Biochemist: The target is a thioredoxin domain-containing protein from unclassified Anaerolineae, possibly just one domain of it.

Target sequence: MEAEEETQFIEQEPEAISLPFRGYLAPDFELTDLNGDINRLSDFRGNVVLINFWATWCGPCRREMSTFQAQFDDSGAEGFLVLAVNDDEPEDLIRFFINGLDLTFPILLDPGAKVQELYRVQRYPTSFFVDPDGVIRYIHLGLLTDKQLDDYLMKIKTEQ

Starting nanobody, numbered sequentially like the target: QVQLVESGGGLVQAGGSLRLSCAASGAILRILQTTWFRQAPGKEREFVAAVYAEDGRITYLPSVKGRFTISRDNAKNTVYLQMSSLKPEDTAVYYCGGTIKDLDTGERPRFYWGQGTQVTVSS

Predicted starting complex, target first:
């Protein structure tokens, strides 16, 4: 029975393998936001990071942004951050779309949709919950409600 | 090959009207949104109006709201911008842009630009 392989015994396989799936280290990236500031995912270790992929043509994307802002207001100083990655749309379109929403979390520009491709995103909205160690804990497809957001954050907190 | 072509620009007196068209062609397409922009000489491009296919939502630049109307003809893959009560300040090159999924390639939706059409409003 030589089919028995020891790779499972070598499962000290590091959780540090970087893949856009639950249980893996979130692929690192660096993007410029609408304020011209550079945001690198790996600089936010120690925080729970919500990576949100969105587009202006996505109605549910707009609706959930107020949910993200409210949670960011409540918990941002305590280690909850939002990175909202746009689908390579013109900056003036993005600015008009978010006008009046009073968002204070970063809106990230993704030239060529390279980060979207890195995360294998195919529909909007899609959200990745990254824990303080940089590991993807949850992936949510579609609109996030207040309750779903709260439930995800509670689970990340209790599973530590 | 996906193309957006604007038409309908021209010279018009203040207070007059023009209708711009933005026609999409070149493949079997799903148009997710169409946006009009404009750029006057020496100025930054600015958003004018958008229409979104999913929910039919329409948004306008405040300074044109009530004077400009965006509409769609899905059978022709064409979006119109009806401009009324035109002012000299509306003089610009008008561009359409849109997020379009090319169903022949299956690639993700991409943003495409038209070439622009000149609108000149004389006083």
């Amino acid at each position: 029975m030589e089919a028995e392989e020891e790779t499972q015994f070598i499962e000290q396989e590091p959780e540090a393998i970087s893949l856009p799936f639950r249980g893996y280290l979130a692929p690192d990236f660096e993007l410029t936001d609408l304020n011209g500031d550079i945001n690198r995912l790996s600089d936010f270790r120690g925080n729970v990071v919500l990576i949100n992929f969105w587009a202006t043509w996505c109605g549910p994307c707009r609706r959930e942004m107020s949910t993200f802002q409210a949670q960011f207001d409540d918990s941002g100083a305590e280690g909850f951050l939002v990175l909202a990655v746009n689908d390579d749309e013109p900056e003036d379109l993005i600015r008009f779309f978010i006008n009046g929403l009073d968002l204070t979390f970063p809106i990230l520009l993704d030239p060529g949709a390279k980060v979207q491709e890195l995360y294998r995103v195919q529909r909007y909205p899609t959200s990745f919950f990254v824990d303080p160690d940089g590991v993807i804990r949850y992936i949510h497809l579609g609109l996030l409600t207040d309750k779903q957001l709260d439930d995800y954050l509670m689970k990340i907190k209790t599973e530590q | 090959q996906v193309q957006l072509v604007e038409s309908g620009g021209g010279l018009v007196q203040a207070g007059g009207s023009l209708r711009l068209s933005c026609a999409a062609s070149g493949a079997i397409l799903r148009i997710l949104q169409t946006t009009w922009f404009r750029q006057a000489p020496g100025k930054e491009r600015e958003f004018v109006a958008a229409v979104y296919a999913e929910d039919g939502r329409i948004t306008y630049l405040p300074s044109v709201k009530g004077r400009f109307t965006i509409s769609r003809d899905n059978a022709k893959n064409t979006v119109y911008l009806q401009m009324s009560s035109l002012k000299p300040e509306d003089t610009a090159v008008y561009y359409c842009g849109g997020t379009i999924k090319d169903l022949d390639t299956g690639e993700r939706p991409r943003f495409y630009w038209g070439q622009g059409t000149q609108v000149t409003v004389s006083s």

Structural biologist: Every structure and binding outcome here is a prediction from a modeled interface, not a measurement.

Biochemist: What happens with R108N and F111G, both in the binder's CDR3?

Structural biologist: The pair ranks far worse than the start. R108 forms a salt bridge with target D87 and touches A113, while F111 rests on target P90. With both long side chains gone, no reliable pose emerges, and either loss could be responsible.

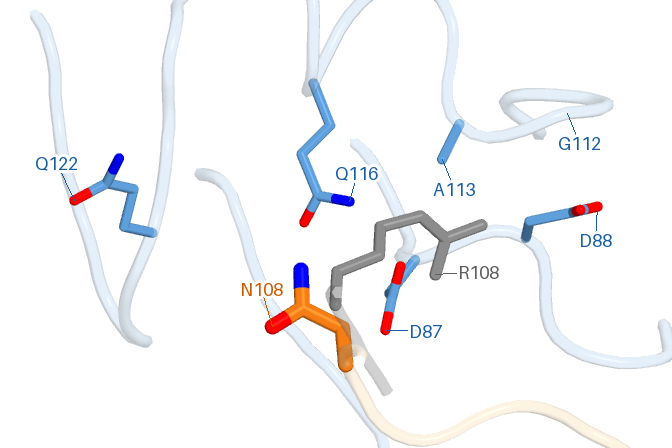
R108N near target D87 and A113, with the old side chain gray, the new one orange and target residues blue. The close-ups each come from a single predicted structure, whose polar contacts are dashed; some don't hold up in repeat predictions, and the text doesn't count them.

Biochemist: And Y52N, in CDR2?

Structural biologist: That is predicted to boost binding, making it the best design so far. The tyrosine lies against target T56 and W57, whereas asparagine hydrogen-bonds to the W57 backbone. Binder Q33 gains a hydrogen bond to target T56, though binder E54 loses its bond to the target's G59 backbone. A small amide seems well suited to this loop's backbone.

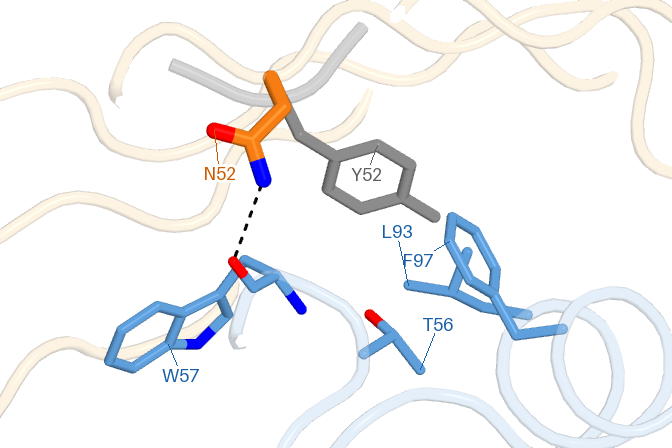
Y52N beside target T56 and W57.

Biochemist: With N52 in place, what about R108W?

Structural biologist: It ranks about the same and is not kept. In this design, arginine only touches target A113. Tryptophan hydrogen-bonds to target D87 and Q116 and spreads over Q122, R123 and Y124, and binder F37 picks up target P90. The added contacts don't explain the flat result.

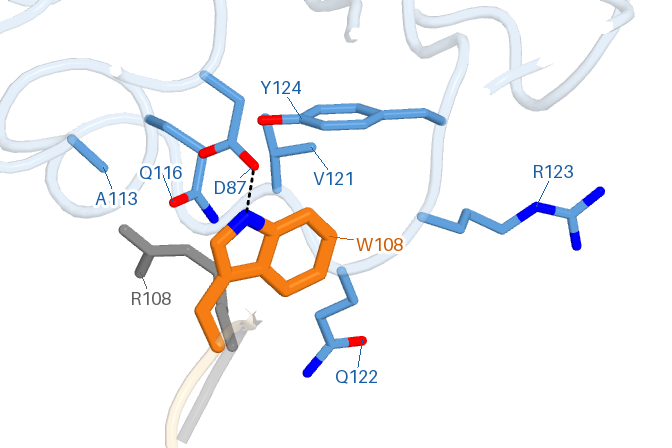
R108W among target D87, Q116, Q122 and Y124.

Biochemist: How does F111V fare by itself?

Structural biologist: It is expected to be a far weaker binder. Phenylalanine covers target P90 and L93, but with valine the complex has no trustworthy pose. A short, branched side chain probably cannot cover that hydrophobic patch.

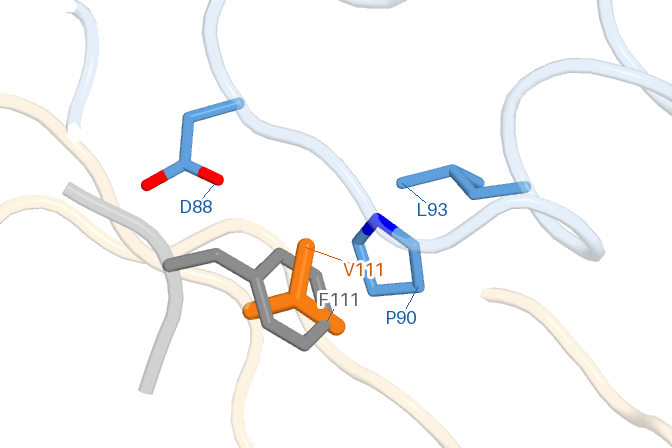
F111V near target P90 and L93.

Biochemist: Suppose F111L comes with N52V.

Structural biologist: Together they rank far worse. Valine touches target W57 but cannot make asparagine's hydrogen bond. Leucine keeps target P90 and loses L93, as does binder F37. Either mutation could account for the drop.

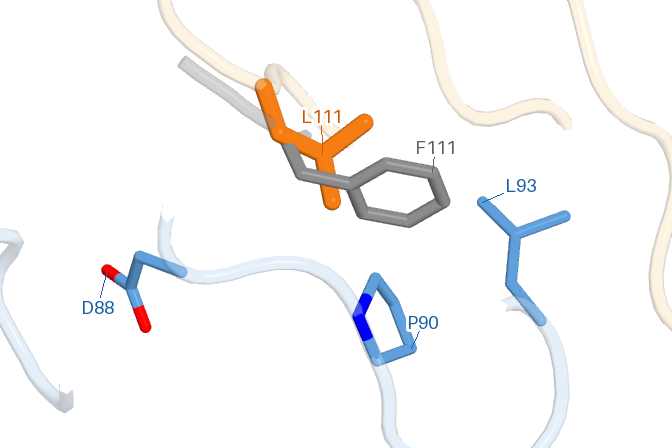
F111L near target P90 and L93.

Biochemist: What if F111L is paired with T99I, also in CDR3?

Structural biologist: That is computed to be unfavorable, and the binder docks differently. Position 99 moves from target W57 to F96 and F97, while position 111 leaves target P90 for D92, L93 and F96. The new hydrophobic contacts apparently don't make up for the old arrangement.

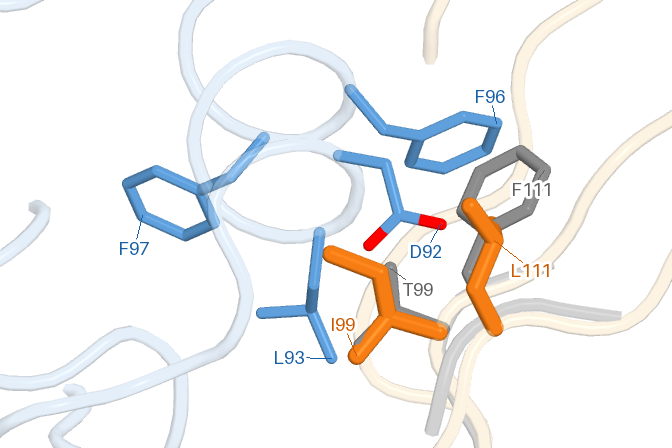
F111L and T99I near target D92, L93, F96 and F97, with the old binder laid onto the new pose.

Biochemist: And T99I with P109A?

Structural biologist: This round also ranks worse. Isoleucine meets target W57 just as threonine does. Proline grazes target W57 and D87, and alanine only D87. Losing threonine's hydroxyl or proline's rigidity might matter, but the contacts say little.

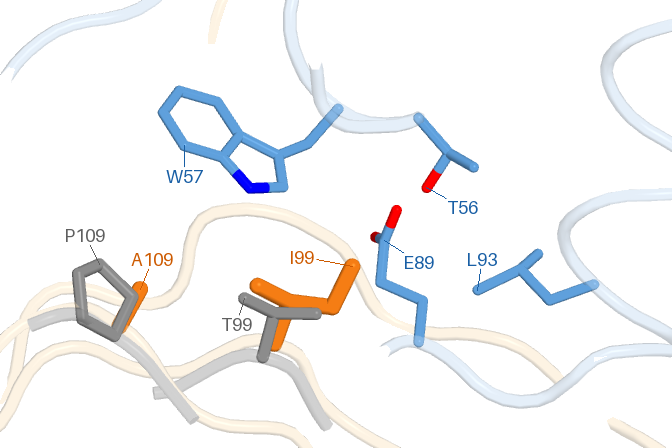
T99I and P109A near target T56 and W57.

Biochemist: Back in CDR2, what does the binder's R57G do?

Structural biologist: Predicted binding is essentially unchanged, so it is not kept. Arginine hydrogen-bonds to the target's T56 backbone, and glycine makes no lasting contact. That bond looks dispensable.

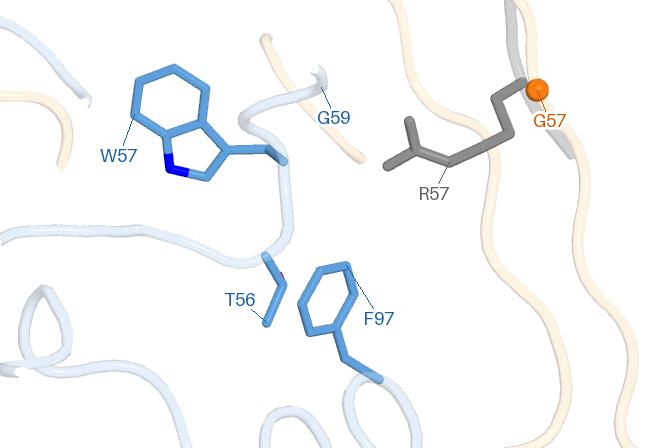
Binder R57G near target T56 and W57.

Biochemist: Then R57F, together with L32Y in CDR1?

Structural biologist: The pair is computed to be favorable and becomes the best design so far. Tyrosine sits against target W57 as leucine does, perhaps offering the indole a broader surface. Phenylalanine gives up the bond to target T56 and only brushes target R62. Neither mutation can take the credit alone.

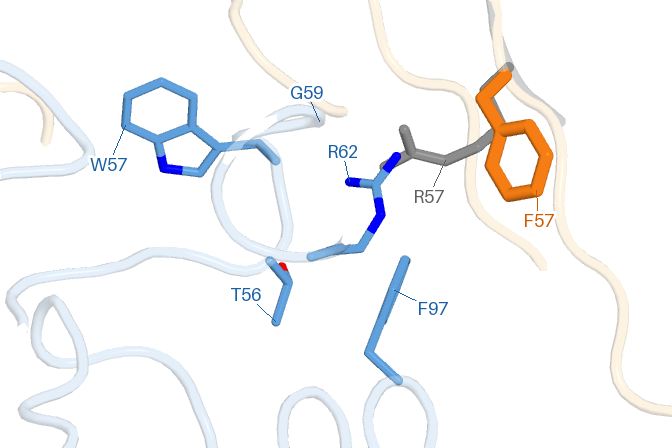
Binder R57F near target T56 and R62.

Biochemist: From that design, what about Y32F and N52D?

Structural biologist: They are predicted to diminish binding. Phenylalanine stays on target W57. Aspartate also touches it and gains a salt bridge with target R62, but the backbone hydrogen bond disappears. The salt bridge may be poor compensation, though tyrosine's missing hydroxyl could matter too.

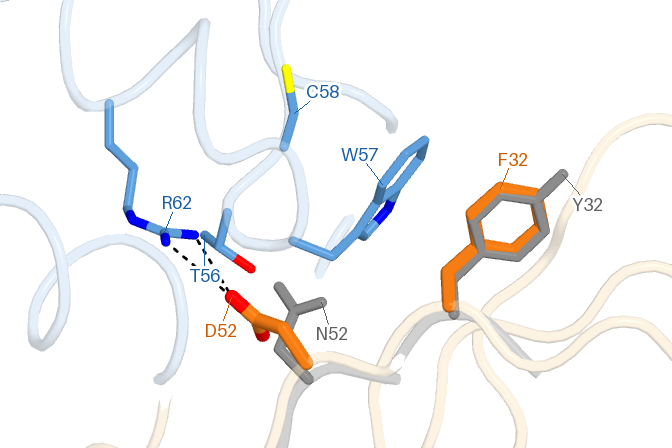
N52D and Y32F near target W57 and R62.

Biochemist: And Y32F with T99L?

Structural biologist: That ranks far worse. Both positions touch target W57 before and after, so the contacts leave the drop unexplained. Each mutation removes a hydroxyl, and leucine adds bulk.

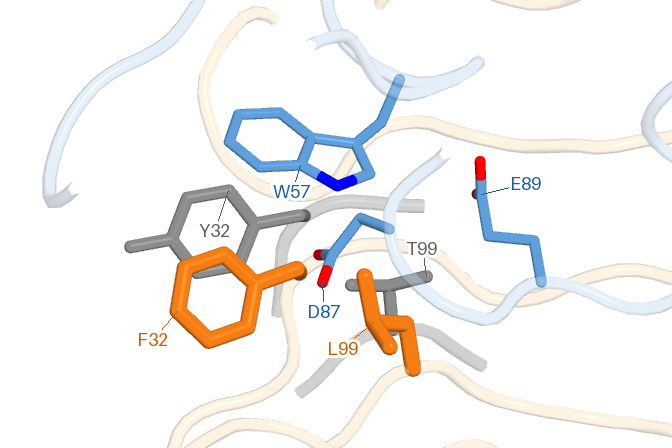
T99L and Y32F around target W57.

Biochemist: What does N52Y, restoring the starting residue, do now?

Structural biologist: It is expected to be a far weaker binder. Asparagine touches target W57 and bonds to its backbone, while tyrosine leaves no dependable pose. The start does dock with Y52, so the ring may be harder to accommodate alongside binder Y32 and F57.

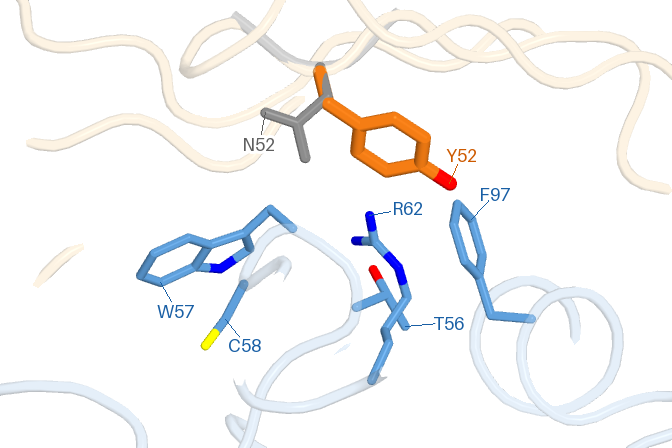
N52Y near target T56, W57 and R62, with the variant laid onto the earlier design's pose.

Biochemist: How about Y32E and F111E?

Structural biologist: They are computed to be strongly unfavorable, with no credible pose. The rings that meet target W57 and P90 both become carboxylates. These probably suit hydrophobic surfaces poorly, especially with the target's acidic D87, D88 and E89 next to P90.

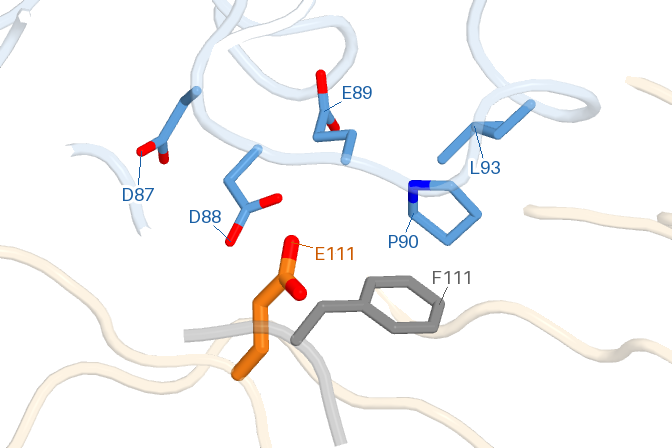
F111E near target D88, E89, P90 and L93.

Biochemist: What about T59S in CDR2 with G106P in CDR3?

Structural biologist: This round ranks better and gives the best design so far. Serine keeps threonine's contact with target F96, although binder P62 loses its own. Neither residue at 106 holds a steady target contact. Proline might stiffen CDR3, but the contacts don't explain the gain or separate the mutations.

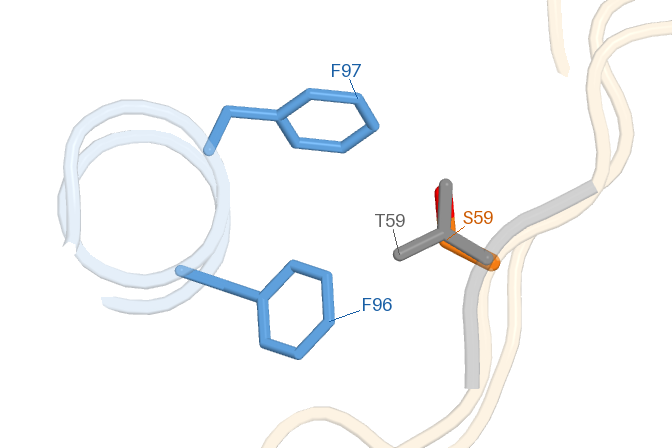
Binder T59S beside target F96 and F97.

Biochemist: Building on those, T99K and F111Y?

Structural biologist: They are predicted to diminish binding. Lysine keeps target W57 and adds a salt bridge and a backbone hydrogen bond to D87. Tyrosine keeps target P90 and adds L93, and binder N52 now leans on target W57. Burying polar groups may cost more than these contacts return.

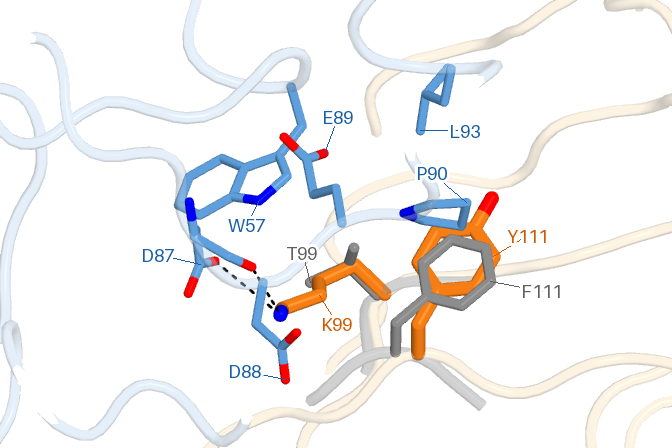
T99K and F111Y near target W57, D87, P90 and L93.

Biochemist: And Y32F with D55H, in CDR2?

Structural biologist: The combination ranks far worse. Position 32 stays on target W57. Aspartate skims target G59 and R62, where its charge may help, and histidine makes no persistent contact. Every design with Y32F has fallen behind, which hints that the hydroxyl matters, but it always comes with another mutation.

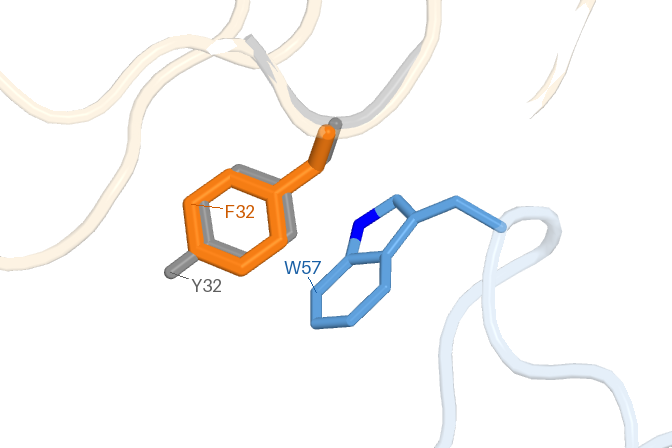
Y32F against target W57.

Biochemist: What comes of the binder's F57Y with F111A?

Structural biologist: Expect a far weaker binder, with no convincing pose. Binder F57 only skirts target R62 and F97, while F111 lies on target P90. Given the F111V result, losing that ring is the likelier cause.

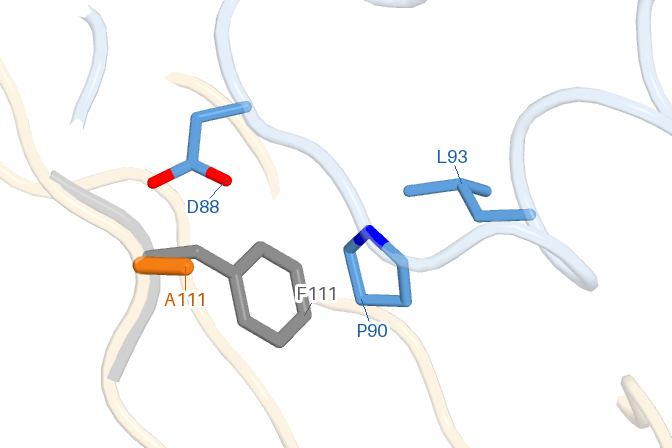
F111A near target P90 and L93, with the variant laid onto the earlier design's pose.

Biochemist: And R108I with P109L?

Structural biologist: Predicted binding falls sharply. Here arginine makes a salt bridge with target D87 and hydrogen-bonds to Q116 and the V121 backbone, whereas isoleucine merely touches E117. Leucine reaches target W57, D87 and Y124, where proline just grazes D87. Binder N52 and E54 also gain contact with target W57, and binder E107's backbone bonds to target Q116. Lost polar bonds or a looser loop may outweigh all that.

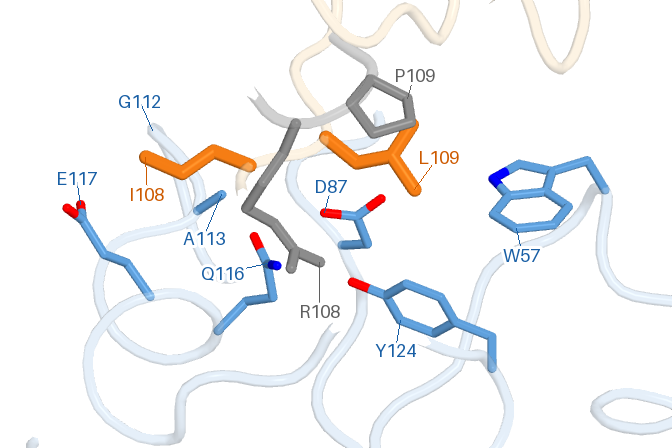
R108I and P109L near target W57, D87, Q116, E117 and Y124.

Biochemist: Which design is best overall?

Structural biologist: The one carrying L32Y, Y52N, R57F, T59S and G106P. It ranks far better than the start, and its interface is predicted with confidence.

Its sequence is: QVQLVESGGGLVQAGGSLRLSCAASGAILRIYQTTWFRQAPGKEREFVAAVNAEDGFISYLPSVKGRFTISRDNAKNTVYLQMSSLKPEDTAVYYCGGTIKDLDTPERPRFYWGQGTQVTVSS

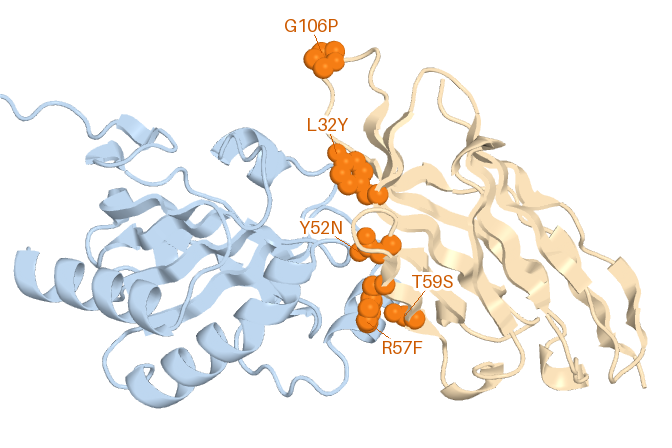
The whole final complex, with the target pale blue, the binder pale orange and side chains that differ from the start as orange spheres.

Biochemist: So what does this target want from a binder?

Structural biologist: The predictions favor surrounding target W57 with binder Y32, Q33 and a small T99, while N52 bonds to its backbone and Q33 to target T56. They also favor aromatic cover for the target's P90, L93 and F96, supplied by F111 and the framework's F37, F47 and W113, with S59 touching F96. At the acidic edges, binder R45 pairs with target D92 and R108 with D87. Tryptophan, which can also donate a hydrogen bond, is tolerated at 108 in an earlier design.

They argue against shrinking F111 or returning to tyrosine at 52. Less certainly, because these mutations come in pairs, they disfavor enlarging T99, replacing Y32 or P109, and putting acids against the hydrophobic patches. Extra contacts alone are no guarantee of better predicted binding.